Student: Which surface of TonB, the energy transducer from Bacteroidota, does this 89-residue minibinder cover?

Target: MGLEAFYKYIGANYKIPEEVTKNKLKGRVFASFIVEKDGSLSNIKILRDMGYGTGEEAVRVLKESPKWKPGKINGKPVRTMYSLPISIKSE

Starting binder: DEEEEFFDGDFDEDFDFAEFLEYMLKNKKEYDSDEIKKFVKRFEALMKEKGLEIKDFKSFKEYKAFVKSLSEEDKEMFRIYGPFGSPIN

Co-folded model of the target and the binder:
């Protein structure tokens, strides 16, 4: 899974906590994680969240994500550390 | 780079890119990788040289302009190690 597929996965699987929806809040969760050479995720860490369980849900979704495509240098897989914003938009 | 253009579309006016950079750089500083530590130190040195602070990167557009102003060697480092995905040892 690459970045584009990841954000589609988030859109389909991230469950916006009730307090965010109820209060029509908007914001972002900043997550960090490592994509290992086999595409598994490790070292999942929430750098900043909105409260209300938004960080915990990001951890759940990341832990349940399909395998990622590993980064490559000269055709060889490498471990890659990501820092990504996840947008939380109540509708 | 297509990755950069993709994130350009995800950064609306309410996104505080400077805040993201602050958390991203702090996280990289804590990681035990010589290459990532060199990147962070170089970013900080270049900001001082240009009279910039993290707060001056209000959007991804300003970050991209900063990178475009760098030497070719520094541009390559920033393409590899910032701001979203970085190879690690």
């Amino acid at each position: 899974m690459g970045l584009e597929a990841f954000y589609k996965y988030i859109g389909a699987n991230y469950k916006i906590p009730e307090e965010v929806t109820k209060n029509k809040l908007k914001g972002r969760v900043f997550a960090s994680f490592i994509v290992e050479k086999d595409g598994s995720l490790s070292n999942i860490k929430i750098l900043r969240d909105m409260g209300y369980g938004t960080g915990e849900e990001a951890v759940r979704v990341l832990k349940e994500s399909p395998k990622w495509k590993p980064g490559k240098i000269n055709g060889k897989p490498v471990r890659t550390m990501y820092s990504l914003p996840i947008s939380i938009k109540s509708e | 780079d297509e990755e950069e253009e993709f994130f350009d579309g995800d950064f609306d006016e309410d996104f505080d890119f400077a805040e993201f950079l602050e958390y991203m750089l702090k996280n990289k500083k804590e990681y035990d990788s010589d290459e990532i530590k060199k990147f962070v130190k170089r970013f900080e040195a270049l900001m001082k040289e240009k009279g910039l602070e993290i707060k001056d990167f209000k959007s991804f557009k300003e970050y991209k302009a900063f990178v475009k102003s760098l030497s070719e060697e520094d541009k390559e480092m920033f393409r590899i190690y910032g701001p979203f995905g970085s190879p690690i040892n």

Tutor: Mostly strands, including target Phe30, Leu47 and Met81 through Pro85, plus a helix carrying Tyr7. Every structure and binding effect here comes from computation rather than measurement. Each candidate mutates the reference, the best binder so far.

Student: In the binder's first helix, Asn27 hydrogen-bonds to target Ser32 and Lys45, while Lys28 grazes target Met81. Which direction does binding move with Asn27Asp and Lys28Arg?

Tutor: Upward, by prediction, making this the reference. In a shifted pose, Asp27 salt-bridges target Lys45, and binder Arg28 packs against target Met81 and hydrogen-bonds to Ser83. Either mutation could be responsible.

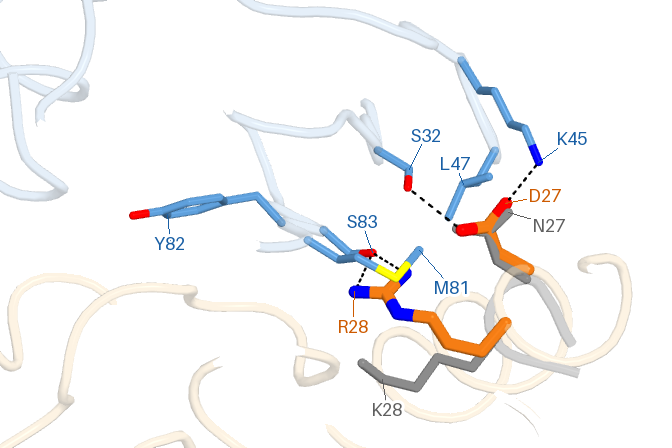
Asn27Asp and Lys28Arg near target Lys45, Met81 and Ser83, with old side chains gray, new ones orange and target residues blue. These views use one predicted model apiece and draw its polar contacts as dashes; a bond that most other predictions lack is treated as absent in the text.

Student: Would ordering Glu76Trp, Gly82Val, Phe84Met and Ser86Ile give me a better binder? Glu76 touches target Ile73, and loop residue Phe84 touches target Leu84.

Tutor: No, a worse one is predicted. Ile86 reaches target Met81, but Trp76 and Met84 lose their predecessors' packing, perhaps outweighing that gain.

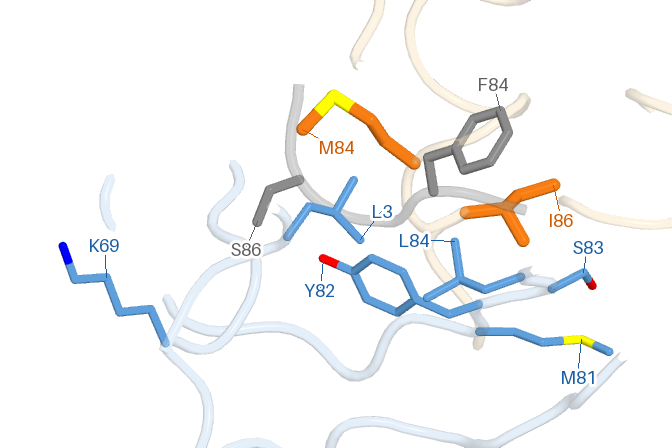
Phe84Met and Ser86Ile near target Met81 and Leu84.

Student: True or false: Phe7Tyr, Asp27Tyr, Arg28Ser and Pro83Leu would cost binding. Phe7 touches target Tyr7, Asp27 pairs with target Lys45, and Arg28 and Pro83 bond to target Ser83.

Tutor: True, a large loss is predicted. The salt bridge and those bonds disappear, probably loosening the hold on the strands.

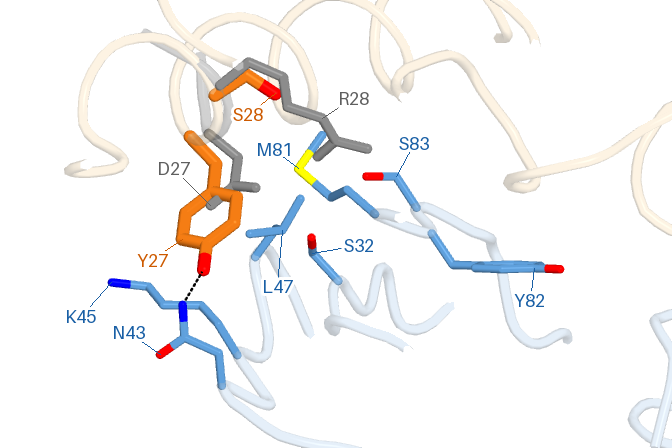
Asp27Tyr and Arg28Ser near target Lys45, Met81 and Ser83.

Student: Where does binding go with Glu19Phe and Arg28Ser? Glu19 salt-bridges target Arg48, and Arg28 holds target Met81 and Ser83.

Tutor: Far downward in the prediction, with no reliable pose to inspect. Removing two polar anchors together may be too much.

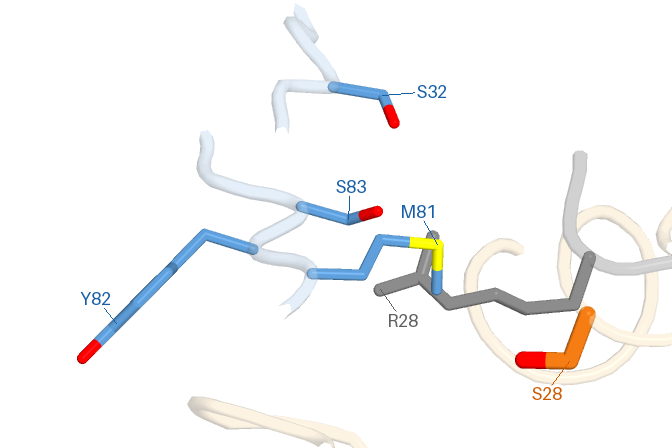
Arg28Ser near target Met81 and Ser83.

Student: Would Phe11Ile and Gly85Trp, both in loops, make a better binder? Phe11 rests on target Pro85, and Gly85 skims target Thr80 through Tyr82.

Tutor: No, a predicted equivalent, so the reference stays. Trp85 packs against target Lys72, Thr80 and Tyr82, while Ile11 loses contact. The effects may cancel.

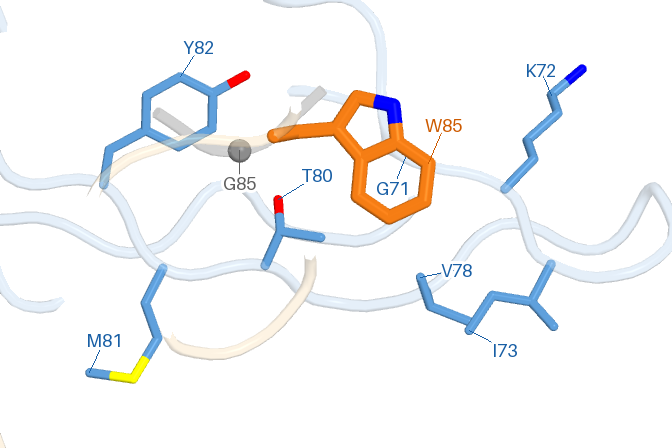
Gly85Trp near target Lys72, Thr80 and Tyr82.

Student: True or false: Phe7Tyr, Phe20Asp, Asp27Pro and Arg28Thr would cost binding. Helix residue Phe20 covers target Phe30 and Ser83 through Pro85, while Asp27 and Arg28 bond to the strands.

Tutor: True, the predicted loss is large. Asp20 pairs with the target's Arg28, but puts charge on a greasy patch. Positions 27 and 28 lose their bonds, and proline may strain the helix.

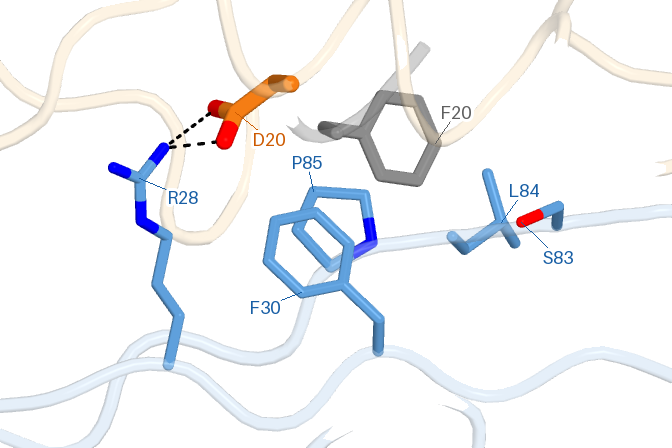
Phe20Asp near target Arg28, Phe30 and Pro85.

Student: Which way with Phe6Leu and Tyr23Leu? Phe6 touches target Glu4 and Tyr7; Tyr23 lies against target Phe30, Leu47 and Arg48.

Tutor: Nowhere; predicted binding stays flat. Leu6 contacts target Leu3 and Tyr7, and Leu23 retains target Phe30 and Arg48. Leucine apparently supplies enough hydrophobic surface.

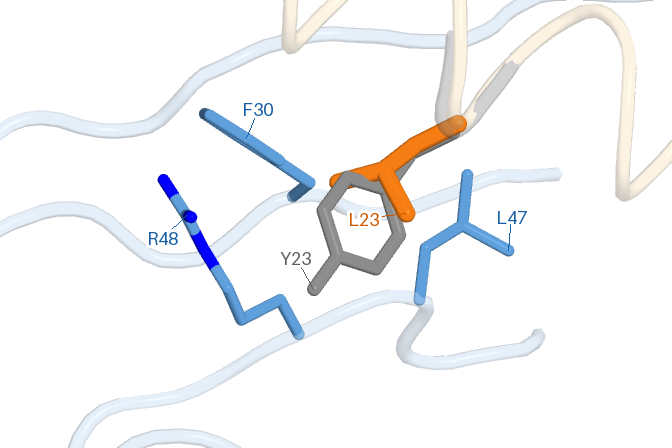
Tyr23Leu near target Phe30, Leu47 and Arg48.

Student: Would ordering Phe6Trp, Gly82Val and Pro83Ala get me something better? Phe6 meets the target helix, Gly82 brushes target Met81, and Pro83 shares a backbone hydrogen bond with target Ser83.

Tutor: No, something predicted to be worse. Trp6 and Val82 find no stable partner, and Ala83 loses the bond. The loop may need glycine's flexibility or proline's rigidity.

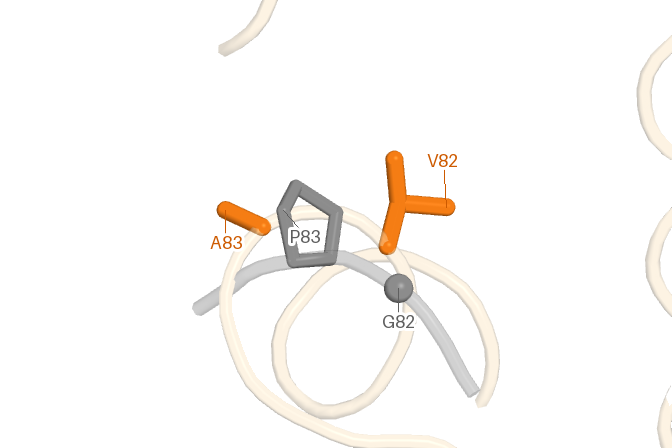
Pro83Ala and Gly82Val, with the old binder overlaid on the new pose and no target residue close enough to draw.

Student: True or false: Tyr23Glu and Pro83Val would cost binding. Tyr23 spans target Phe30, Leu47 and Arg48; Pro83 rests on target Ser83.

Tutor: True, predicted binding falls. Glu23 salt-bridges target Arg48 but leaves Leu47, and Val83 keeps only the backbone bond. The charge pair seemingly cannot repay the lost packing.

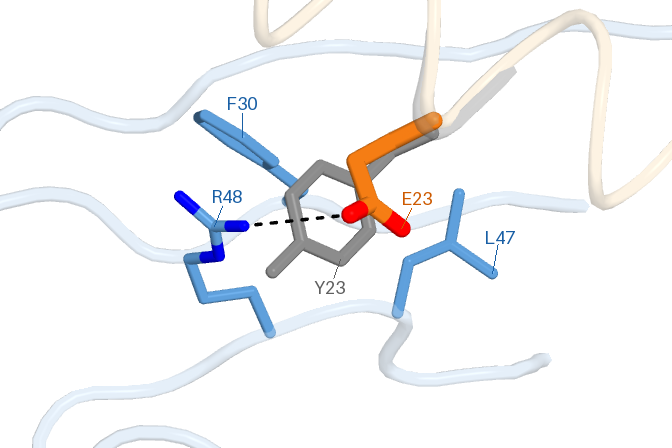
Tyr23Glu near target Phe30, Leu47 and Arg48.

Student: Which direction with Asp12Asn, Asp27Met, Arg79His and Ser86Thr? Asp12 and Asp27 pair with target Lys89 and Lys45; the others contribute little contact.

Tutor: Downward, as modelled. Met27 and Thr86 pack against target Met81, but both salt bridges vanish, and the shifted pose breaks binder Arg28's bond to target Ser83. Any of these could matter.

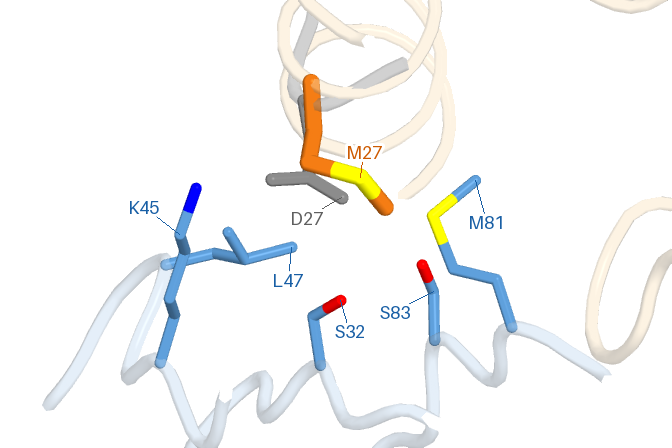
Asp27Met near target Lys45, Leu47 and Met81.

Student: Would Phe6Leu, Ile36Val and Pro87Asn give me a better binder? Phe6 touches the target helix, Ile36 touches target Met81, and Pro87 has no lasting partner.

Tutor: Yes, a better one is predicted, and it becomes the reference. Leu6 only grazes target Glu4, Val36 keeps Met81, and Asn87 packs against target Leu3 and hydrogen-bonds to Tyr82. That new attachment plausibly helps, though it isn't tested alone.

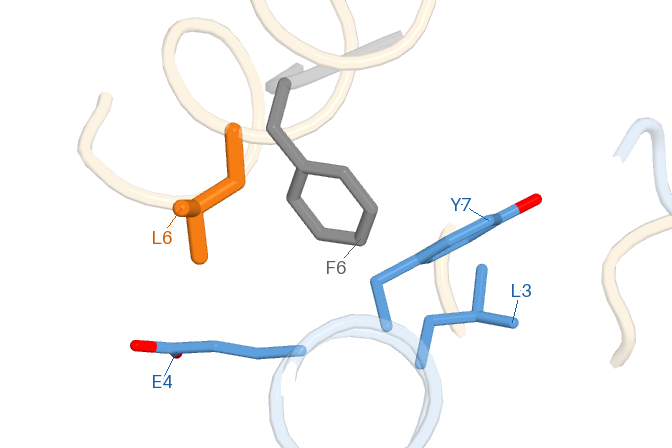
Phe6Leu near target Leu3, Glu4 and Tyr7.

Student: True or false: Asp10Ile, Asp12Pro and Asp32Glu, all in loops, would cost binding. Asp10 bonds to target Ser87, Asp12 pairs with target Lys26 and Arg28, and Asp32 has no regular partner.

Tutor: False; predicted binding is retained, and the reference stands. Ile10 packs against target Tyr7 and Pro85, possibly offsetting the salt bridges Pro12 gives up.

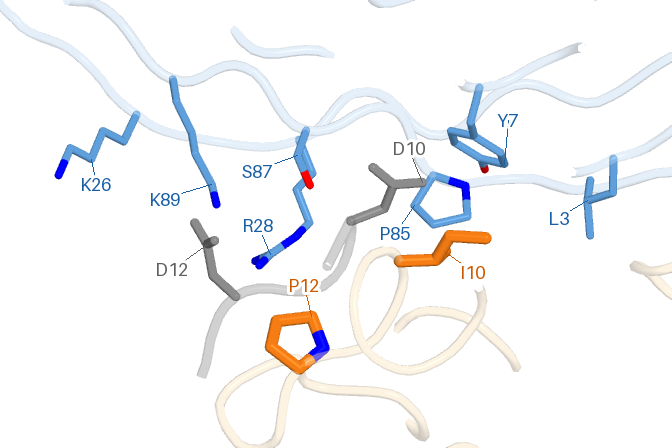
Asp10Ile and Asp12Pro near target Tyr7, Lys26, Arg28 and Pro85.

Student: Where does binding move with Arg28Leu and Pro83Asn? Both old residues bond to target Ser83, and Arg28 also reaches target Ser32 and Met81.

Tutor: Sharply downward, by prediction. Asn83 adds a bond to target Met81's backbone, but Leu28 scarcely touches the target. Arginine's reach and hydrogen bonding look hard to replace.

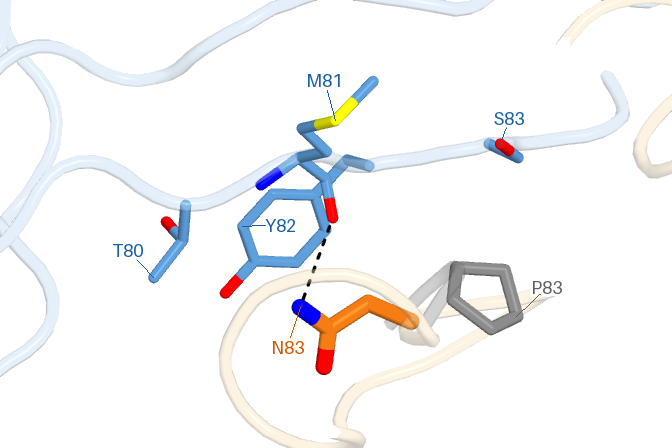
Pro83Asn near target Met81, Tyr82 and Ser83.

Student: Would ordering Asp12Pro, Asp27Asn, Asp32Glu and Glu76Gln improve my binder? Asp12 and Asp27 hold salt bridges to the target, and Glu76 touches target Ile73.

Tutor: Yes, a better binder is predicted, our new reference. Both mutated aspartates lose their bridges, and Asn27 keeps only target Leu47. Meanwhile, binder Phe11 gains target Tyr7, and binder Asp14 pairs with target Arg28. The loop may settle better, but the contacts don't single out a cause.

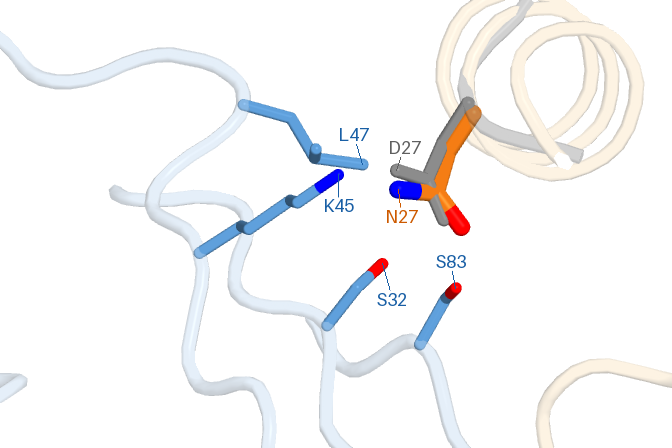
Asp27Asn near target Ser32, Lys45 and Leu47.

Student: True or false: Asp10Ile, Tyr31His and Phe60Ser would cost binding. Only Tyr31 has steady contacts here, bonding to target Asn43 and packing against Met81.

Tutor: True, with a large predicted loss. Ile10 reaches target Tyr7, but His31 loses both partners. Serine at 60 might also destabilize the binder's third helix.

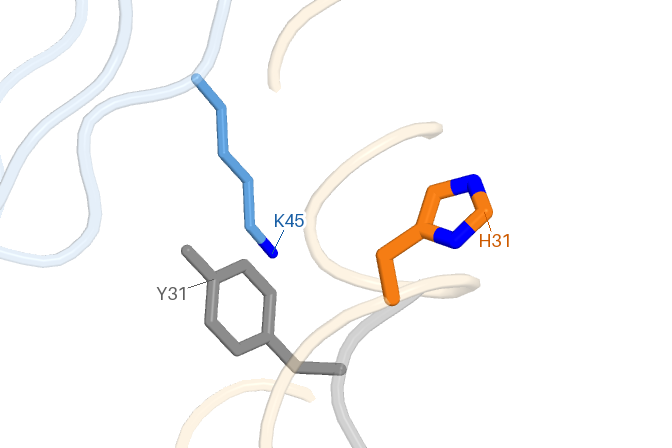
Tyr31His near target Lys45, with the old binder overlaid on the new pose.

Student: Which direction with Asp10Ile, Asn27Asp and Glu53Lys? Asn27 touches target Leu47; the others lack stable partners.

Tutor: Downward, the prediction says, although Asp27 regains target Lys45. Ile10 settles on target Tyr7 while binder Phe7 and Phe11 lose it, suggesting competition for that ring.

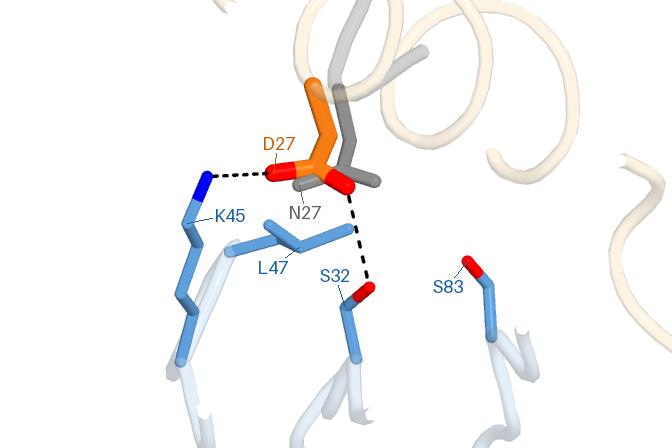
Asn27Asp near target Ser32, Lys45 and Leu47.

Student: Would Tyr23Ala and Ser86Pro make a better binder? Tyr23 covers target Phe30, Leu47 and Arg48; Ser86 brushes target Tyr82.

Tutor: No, a worse one, as computed. Pro86 packs against target Tyr82, but Ala23 retains only Leu47. Alanine is probably too small where leucine sufficed.

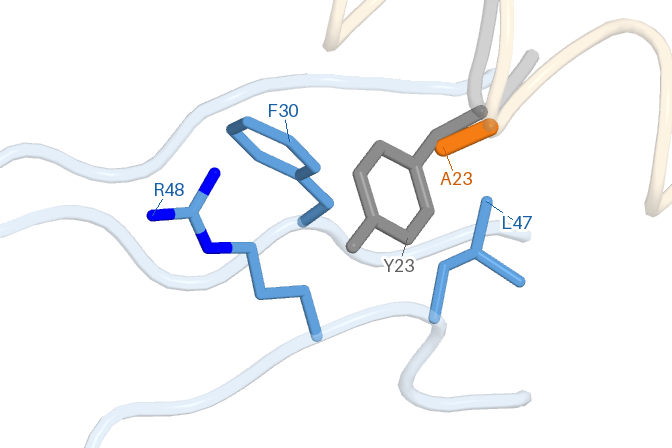
Tyr23Ala near target Phe30, Leu47 and Arg48.

Student: True or false: Asp10Ile and Glu30Asn would cost binding. Asp10 has no steady partner, and Glu30 skims target Lys45.

Tutor: True, a loss is predicted. Asn30 makes no lasting contact. Ile10 again takes target Tyr7 as binder Phe7 and Phe11 leave it, so added packing may displace better packing.

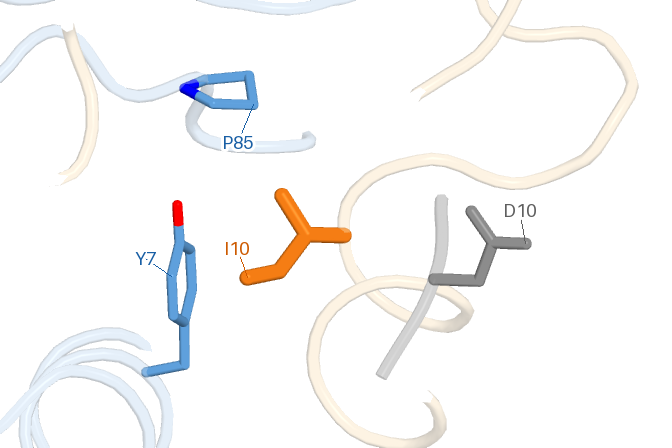
Asp10Ile near target Tyr7 and Pro85, with the old binder overlaid on the new pose.

Student: Which way with Glu19Met, Phe20Leu, Tyr23Glu and Phe84Tyr? Glu19 pairs with target Arg48, Phe20 and Tyr23 share target Phe30, and Phe84 touches target Leu3 and Leu84.

Tutor: Far downward, by prediction. Glu23 takes over the salt bridge, but Leu20 loses target Ser83 and Leu84, and Tyr84 loses Leu3. Thinner hydrophobic packing is a likely cause.

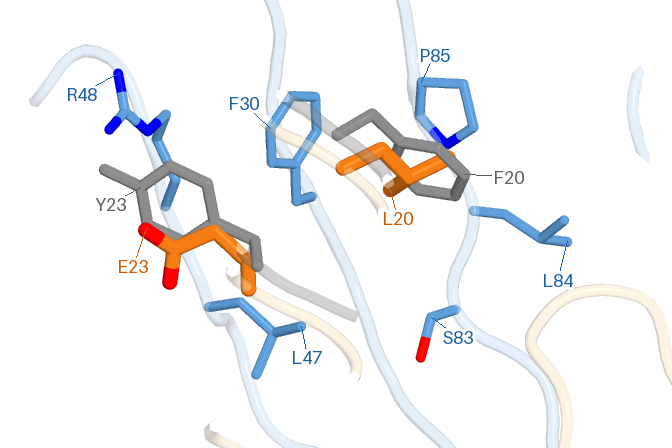
Phe20Leu and Tyr23Glu near target Phe30, Arg48 and Leu84.

Student: Which design is best overall?

Tutor: The current reference, predicted to bind far better than the start, with a confidently modelled interface. It carries Phe6Leu, Asp12Pro, Lys28Arg, Asp32Glu, Ile36Val, Glu76Gln and Pro87Asn; position 27 is asparagine again.

Final binder: DEEEELFDGDFPEDFDFAEFLEYMLKNRKEYESDEVKKFVKRFEALMKEKGLEIKDFKSFKEYKAFVKSLSEEDKQMFRIYGPFGSNIN

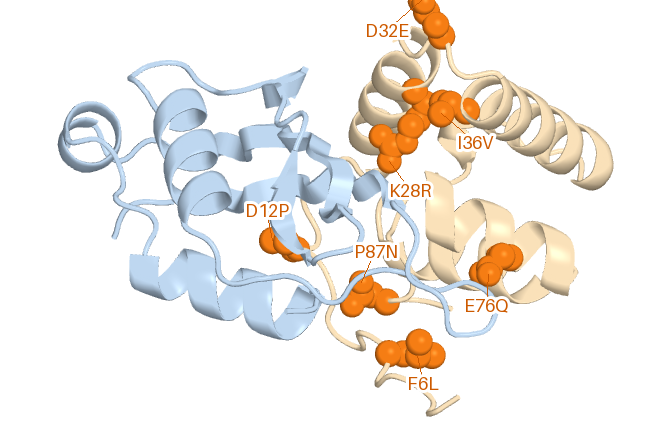
The whole final complex, with the target pale blue, the binder pale orange and side chains differing from the start as orange spheres.

Student: So what does this target want?

Tutor: The predictions favor hydrophobic cover for target Phe30, Leu84 and Pro85, supplied by binder Phe15, Phe20, Phe84 and a sizeable residue at 23, tyrosine or leucine. Binder Phe7 and Phe11 cover target Tyr7.

Along the strands, they favor binder Arg28 and Pro83 against target Ser83, Tyr31 reaching target Asn43 and Met81, Glu19 facing target Arg48, and Asn87 bonding to target Tyr82. Every candidate replacing binder Arg28 fares far worse, though mutations always come in groups, so individual credit is uncertain.

They disfavor acids at binder positions 20 and 23, alanine at 23, valine at 82 and, in the final loop arrangement, isoleucine at 10. An extra salt bridge seems a poor trade for established packing.